The target was a bacterial Toll/interleukin-1 receptor domain-containing protein.

Target sequence: MTYAAFISHATEDKDDLVRPLADILQRLGHTIWYDEFQLRVGDSLRRSIDKGLASSQFGIVVLSPSFFAKQWPQYELDGLVAKEIAGGKVILPLWHKISKDEVLAYSPTLADKVALNTASYSIDELGAALSNVLKGT

Starting nanobody, numbered sequentially along the chain: DVQLVESGGGVVQPGGSLRLSCVASGYSISNLNVGWYRQAPGKEREKVAHIIFVWYIQYADSAKGRFTISRDESKNTVYLQMNSLRPEDTAAYYCRAQPLVKEAAYWGQGTLVTVSS

The two are predicted to dock like this:
Amino acid sequence: MTYAAFISHATEDKDDLVRPLADILQRLGHTIWYDEFQLRVGDSLRRSIDKGLASSQFGIVVLSPSFFAKQWPQYELDGLVAKEIAGGKVILPLWHKISKDEVLAYSPTLADKVALNTASYSIDELGAALSNVLKGT
Amino acid sequence: DVQLVESGGGVVQPGGSLRLSCVASGYSISNLNVGWYRQAPGKEREKVAHIIFVWYIQYADSAKGRFTISRDESKNTVYLQMNSLRPEDTAAYYCRAQPLVKEAAYWGQGTLVTVSS
Repeated sequence: MTYAAFISHATEDKDDLVRPLADILQRLGHTIWYDEFQLRVGDSLRRSIDKGLASSQFGIVVLSPSFFAKQWPQYELDGLVAKEIAGGKVILPLWHKISKDEVLAYSPTLADKVALNTASYSIDELGAALSNVLKGT
Repeated sequence: DVQLVESGGGVVQPGGSLRLSCVASGYSISNLNVGWYRQAPGKEREKVAHIIFVWYIQYADSAKGRFTISRDESKNTVYLQMNSLRPEDTAAYYCRAQPLVKEAAYWGQGTLVTVSS
């Protein structure tokens, strides 16, 4: 079985964003994997991403205050901006409850990758935008 | 509503280069998924190059290493630089744009590229 996407997220973001977003994407016909991708202090971000991409075409990574509170090494954050992964798989950042200035404090590289965020778009709109990507590649 | 106007097509010899332009109006290209497609006579329209989520670029295998997609936000324009052109690149080239949060996609009318000696 192959998933359209997995959603990597800090555990604290599950109820207010990840579950509702996954429900929307599932109603739009996409198979979404997220329960096993809750990030905690001490986890390996790289291993979590590799696990998700083994059975998914896309990885959605929620970048939030709780995500950055896990204190990732810079080289793991740099891996989130890689444009292409083996097999043409893609990592898609999603900004949640965090300003560009706050992201700059953690990673200038990620701050330049503004895409979809919960400050500018409703969860329904984020679902639609992500669905466009999942369908259209 | 998004309006797209392509230009830069023409006749070129094998090994030559062309730069296609697609000027968007009605919407900022910063808020669009944009890309280039082509359709050769008797064939289905195929993807050539896309910019997704402002910064993620994908190329078809046939375009990798020869074609470069880029954009200029100040001119609201998307480009396709085509180098080392081959007769098989002969096609009508179309610009496509899709707002990030909408399902509808918009197409230009196309610009013809002919590669022949």

All structures and changes in binding described here were computed, not measured.

## Variant 1: L100I and E103G

Per the model, L100I with E103G probably impaired recognition of the target, so the starting design remained the reference. In the binder's CDR3 loop, Leu100 had rested against target Leu116 and hydrogen-bonded through its backbone to Asn132, while Glu103 only grazed Asn132 and Lys135. The variant had no reliable pose. Isoleucine's branching or glycine's flexibility may have unsettled the loop.

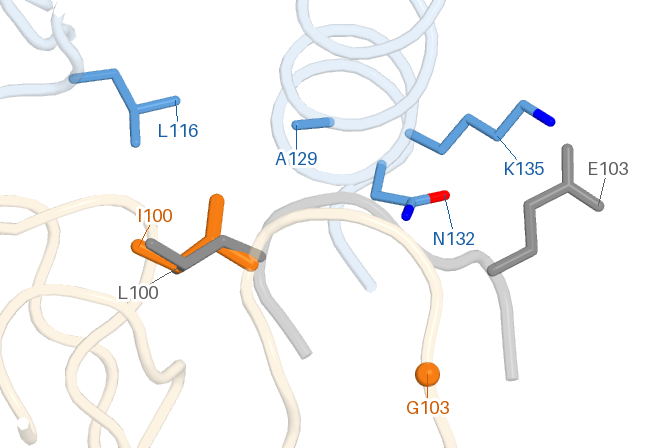
L100I and E103G near target Leu116, Asn132 and Lys135, with old side chains gray, new ones orange and target residues blue. These views use one predicted model apiece and draw its polar contacts as dashes; the description keeps to bonds found in a majority of the models.

## Variant 2: I57F and Q98K

I57F and Q98K yielded a binder predicted to grip less firmly than the reference, and both were dropped. Binder Ile57, in CDR2, had made no consistent target contact, whereas Gln98, in CDR3, lay against the target's helical Asn132. The new complex could not be placed with confidence, but a charged lysine may have been a poor substitute for the neutral amide.

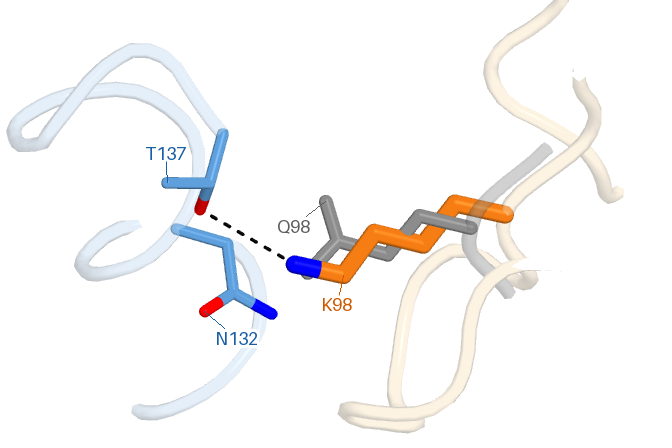
Q98K with target Asn132 and Thr137.

## Variant 3: I52V and V101P

The variant with I52V and V101P was predicted to be looser than the reference, which stayed in place. Binder Ile52, in CDR2, had touched target Val133, and Val101, in CDR3, had met Tyr121 and Glu125. No dependable pose emerged. Valine shortens a hydrophobic side chain and proline constrains the backbone, so either swap could have spoiled the fit.

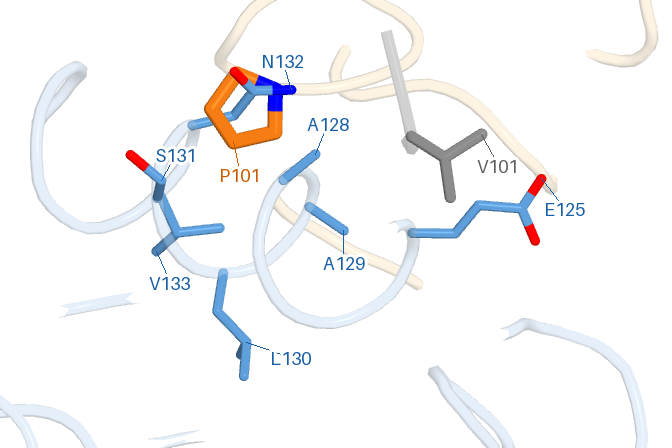
V101P laid onto the earlier design's pose, near target Glu125, Ala128, Ala129 and Asn132.

## Variant 4: I52N and Q58W

Compared with the reference, the binder carrying I52N and Q58W showed a predicted loss of affinity and was set aside. These CDR2 swaps put a polar amide where Ile52 had met the target's nonpolar Val133, and a bulky ring where Gln58 had brushed Thr137. The pose was uncertain. Both replacements for Ile52 had now fared badly, hinting that its hydrophobic bulk mattered, though neither was tested alone.

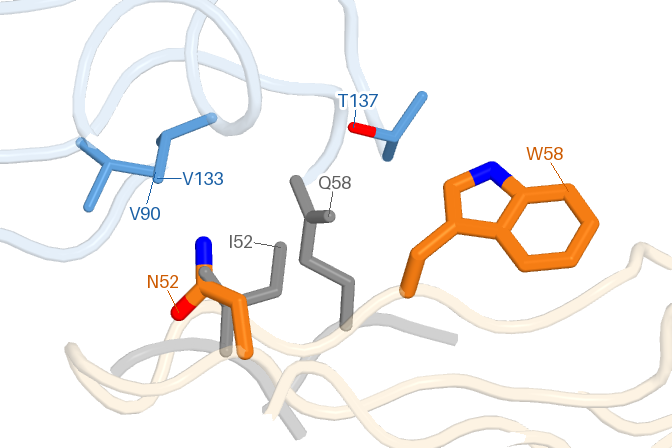
I52N and Q58W with target Val90, Val133 and Thr137.

## Variant 5: N31D and Y56R

For N31D with Y56R, the prediction was a setback, leaving the reference unchanged. Binder Asn31, in CDR1, had only skimmed target Tyr121, while Tyr56, in CDR2, leaned on Val90 in a target strand. No trustworthy pose was found. Charged arginine seemed an awkward partner for valine, but this pair could not separate its effect from the aspartate's.

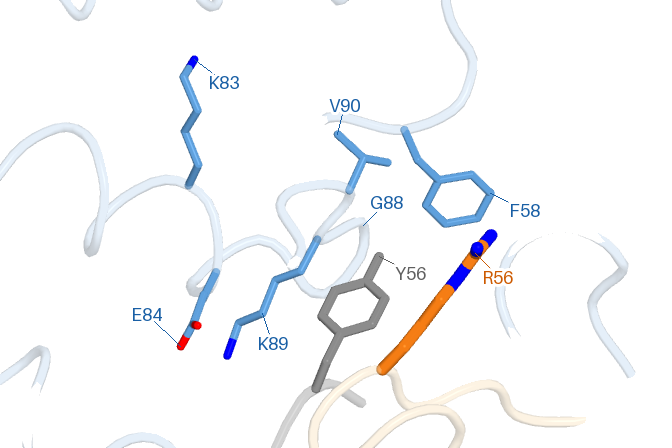
Y56R with target Lys83, Glu84, Lys89 and Val90.

## Variant 6: W55M and L100P

According to the model, W55M with L100P probably weakened recognition, and neither was kept. The binder's CDR2 Trp55 had lain against target Pro93 and Lys113, and Leu100 had engaged Leu116 and Asn132. The variant's placement was unresolved. Methionine lacks tryptophan's broad, flat face, and proline may have distorted a stretch of backbone used for hydrogen bonding.

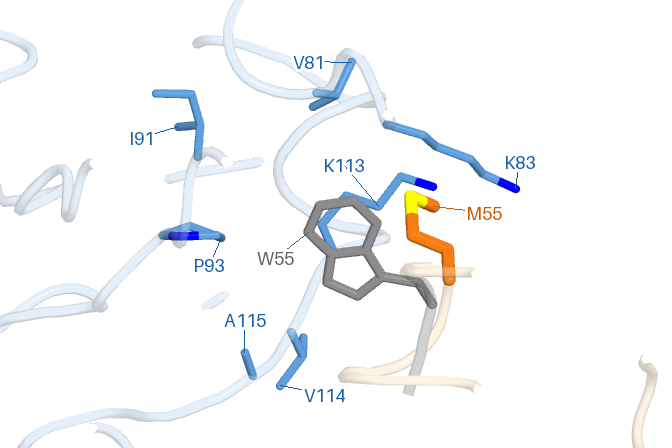
W55M laid onto the earlier design's pose, near target Pro93, Lys113 and Val114.

## Variant 7: Y56D and Q98L

Y56D and Q98L gave a binder expected to hold the target less firmly, so the reference stood. Binder Tyr56 had covered target Val90, and Gln98 had sat against Asn132. With no convincing new pose, chemistry offered the only clue: the swaps brought a charge to a nonpolar partner and a nonpolar side chain to a polar one.

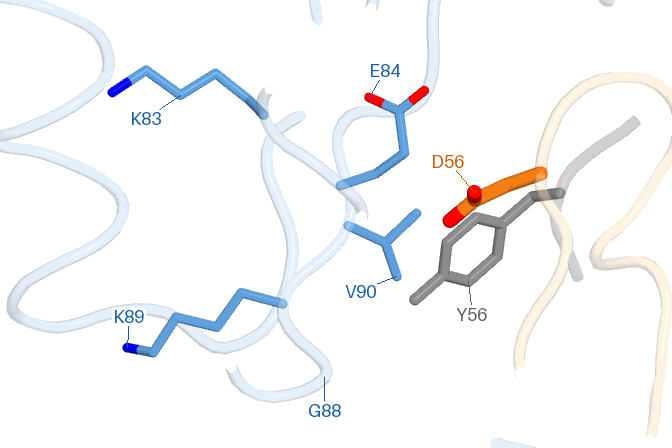
Y56D with target Glu84, Lys89 and Val90.

## Variant 8: L100R and V101L

With L100R and V101L, modelled binding was likely looser than the reference's, and the pair was discarded. These CDR3 neighbours had reached target Leu116 and Asn132 from position 100, and Tyr121 and Glu125 from position 101. The model settled on no clear pose. Both replacements were larger and may have crowded the loop against the target.

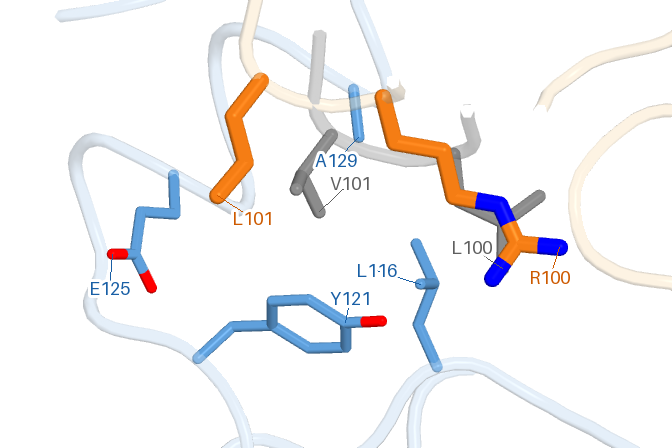
L100R and V101L with target Leu116, Tyr121, Glu125 and Ala129.

## Variant 9: W55M and Y56D

Relative to the reference, the binder with W55M and Y56D lost predicted affinity and went no further. It gave up the adjacent CDR2 rings that had met target Pro93, Lys113 and Val90, and its pose was unreliable. Each swap had already appeared in a weaker variant, consistent with this patch needing broad nonpolar cover.

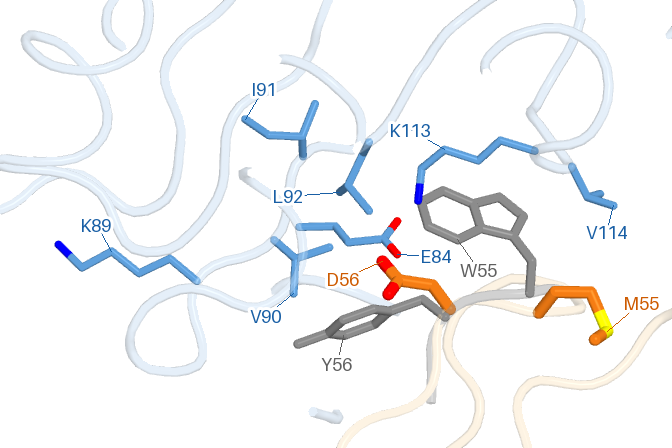
W55M and Y56D with target Val90, Leu92, Lys113 and Val114.

## Variant 10: Y56L and V101T

The computed verdict on Y56L with V101T was an improvement, and this variant became the reference. Binder Leu56 kept the contact with target Val90, Thr101 kept those with Tyr121 and Glu125, and Phe53 in CDR2 newly reached Ala129.

Leucine is a natural nonpolar partner for valine. Threonine is about valine's size but carries a hydroxyl, which may have suited the polar Tyr121 and Glu125, although no new hydrogen bond appeared. Either swap could have supplied the gain.

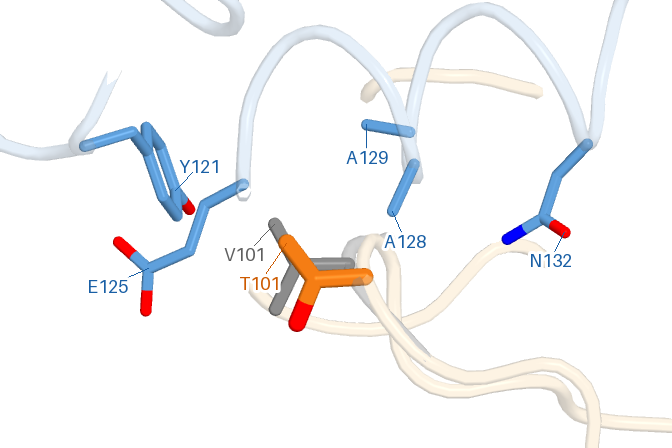
V101T with target Tyr121, Glu125 and Ala129.

## Variant 11: Q98R and T101I

Per the model, Q98R with T101I probably impaired recognition severely, so the reference was retained. Binder Arg98 still touched target Asn132, and Ile101 still met Tyr121 and Glu125. The losses lay elsewhere: Phe53 left target Ala115, Leu100 lost its backbone hydrogen bond to Asn132, and Glu103 lost a salt bridge with Lys135. The larger side chains may have nudged CDR3 out of position.

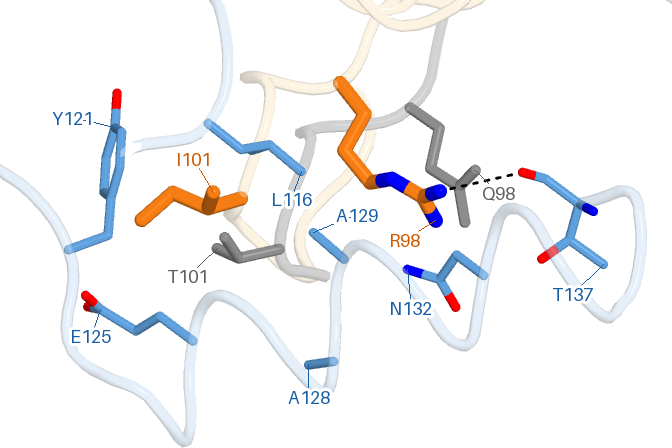
T101I and Q98R with target Tyr121, Glu125 and Asn132.

## Variant 12: V54K and T101R

V54K and T101R produced a binder predicted to grip far less firmly than the reference, and both were abandoned. Binder Val54, in CDR2, had just reached target Ala115, while Thr101 sat against Tyr121 and Glu125. No credible pose resulted. Arginine might in principle pair with Glu125, but like leucine and isoleucine before it, it may have been too large for position 101.

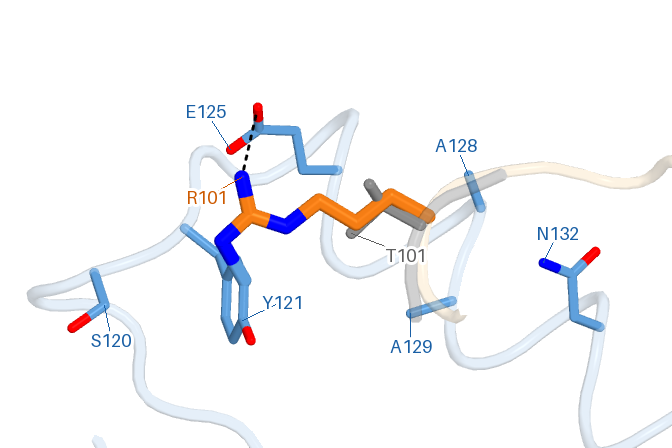
T101R with target Tyr121, Glu125 and Ala128.

## Variant 13: V54F and Y59I

The variant with V54F and Y59I was predicted to be tighter and took over as the reference. Where binder Val54 had grazed target Ala115, Phe54 spread across the loop residues Val114, Ala115 and Leu116. Binder Trp55 gained a hydrogen bond to the Val114 backbone, although Phe53 slipped off Ala115.

Also in CDR2, Tyr59 had brushed target Glu84, and Ile59 made no lasting contact. The added ring on a nonpolar loop was therefore the likelier source of the gain, though it was not isolated.

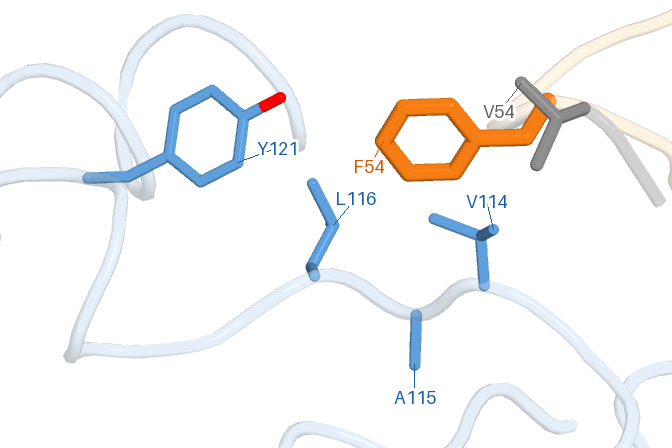
V54F with target Val114, Ala115 and Leu116.

## Variant 14: L56R and Q58Y

Against the reference, the binder carrying L56R and Q58Y showed a large predicted loss of affinity and was not kept. Binder Arg56 still lay against target Val90, while Tyr58 lacked even Gln58's faint touch on Thr137. Such small contact changes did not explain the size of the drop, though holding a charge beside valine may have been costly.

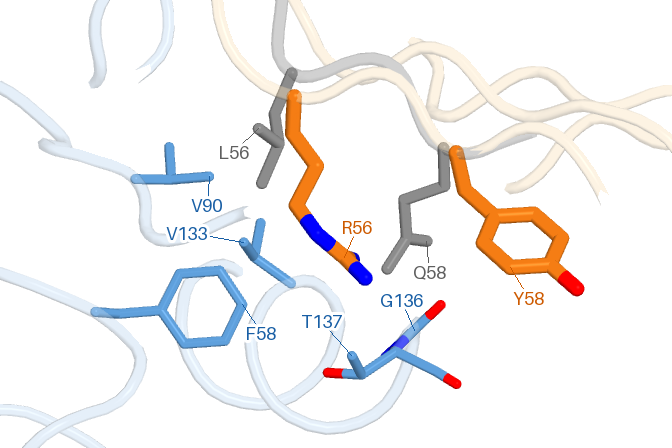
L56R and Q58Y, with the old binder laid onto the new pose, near target Val90, Val133 and Thr137.

## Variant 15: L56F and K102S

For L56F with K102S, the model indicated a major setback, and the reference held. Binder Leu56 had touched target Val90, and Lys102, in CDR3, had hydrogen-bonded through its backbone to Asn132. The new pose was too uncertain to interpret. Phenylalanine may have fitted less well than leucine, as tyrosine perhaps had, or serine may have altered the loop's shape.

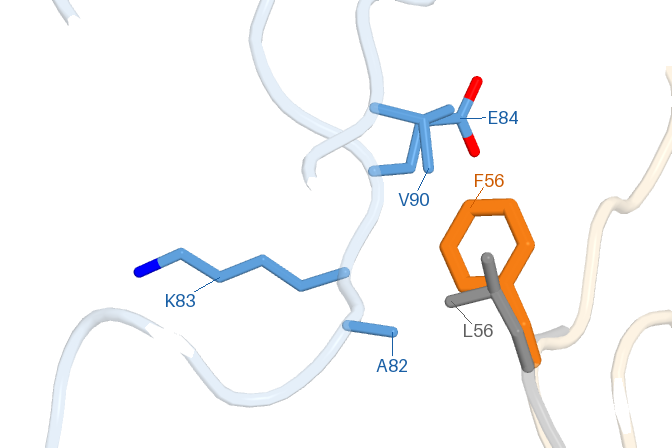
L56F with target Lys83, Glu84 and Val90.

## Variant 16: N31D and N33M

According to the model, N31D with N33M probably enhanced recognition, and both swaps were kept. Neither of these CDR1 asparagines had held a consistent contact in the reference. Now binder Asp31 hydrogen-bonded to target Tyr121, a good match of carboxylate and hydroxyl, and the long, flexible Met33 reached Asn132, Val133 and Thr137.

Nearby, binder Phe53 and Trp55 picked up target Ala115, while Phe53 left Leu92 and Phe54 left Val114 and Ala115. N31D had also appeared in the weaker variant 5, so its value may have depended on context or been masked by Y56R.

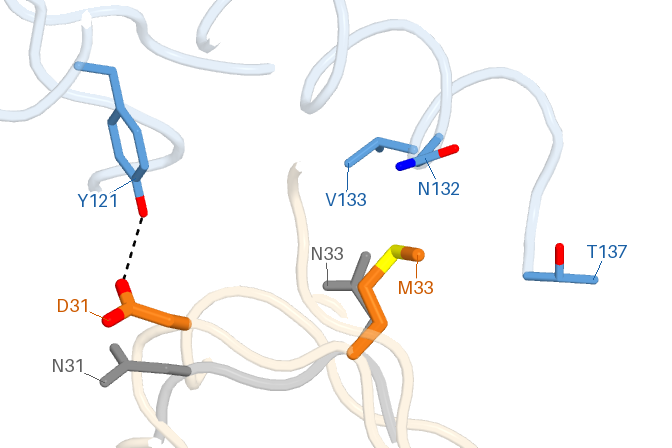
N33M and N31D with target Tyr121, Asn132, Val133 and Thr137.

## The final design

Variant 16 was the best overall, combining N31D, N33M, V54F, Y56L, Y59I and V101T. It was predicted to bind far better than the starting design, with moderate confidence in the modelled interface.

Final sequence: DVQLVESGGGVVQPGGSLRLSCVASGYSISDLMVGWYRQAPGKEREKVAHIIFFWLIQIADSAKGRFTISRDESKNTVYLQMNSLRPEDTAAYYCRAQPLTKEAAYWGQGTLVTVSS

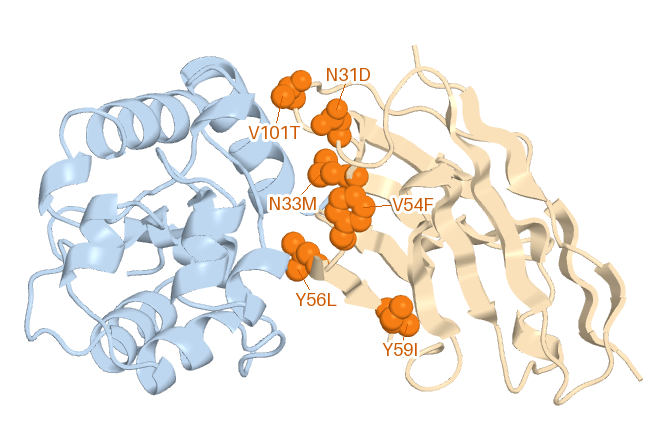
The whole final complex, with the target pale blue, the binder pale orange and side chains that differ from the start as orange spheres.

## What this target wants

The predictions favored nonpolar cover from CDR2. Binder Phe53 met target Ala115, Leu116 and Val133, while the broad ring of Trp55 spanned Val90, Leu92, Pro93 and Lys113 through Ala115 and hydrogen-bonded to the Val114 backbone. Leucine was the preferred residue at binder position 56, against Val90. Phenylalanine at 54 accompanied a gain, though much of its contact later faded.

On the polar side, they favored a small threonine at binder position 101 against target Tyr121 and Glu125, backbone hydrogen bonds from Leu100 and Lys102 to Asn132, and a salt bridge from Glu103 to Lys135. CDR1 added an acceptor for Tyr121 at position 31 and a long nonpolar side chain at 33, beside Val133.

The predictions disfavored charge at binder positions 54 and 56, aromatic rings at 58, anything larger than valine or threonine at 101, proline at 100 or 101, and the tested replacements for Ile52, Trp55, Gln98 and Leu100. Because every swap came in a pair, these preferences remained inferences.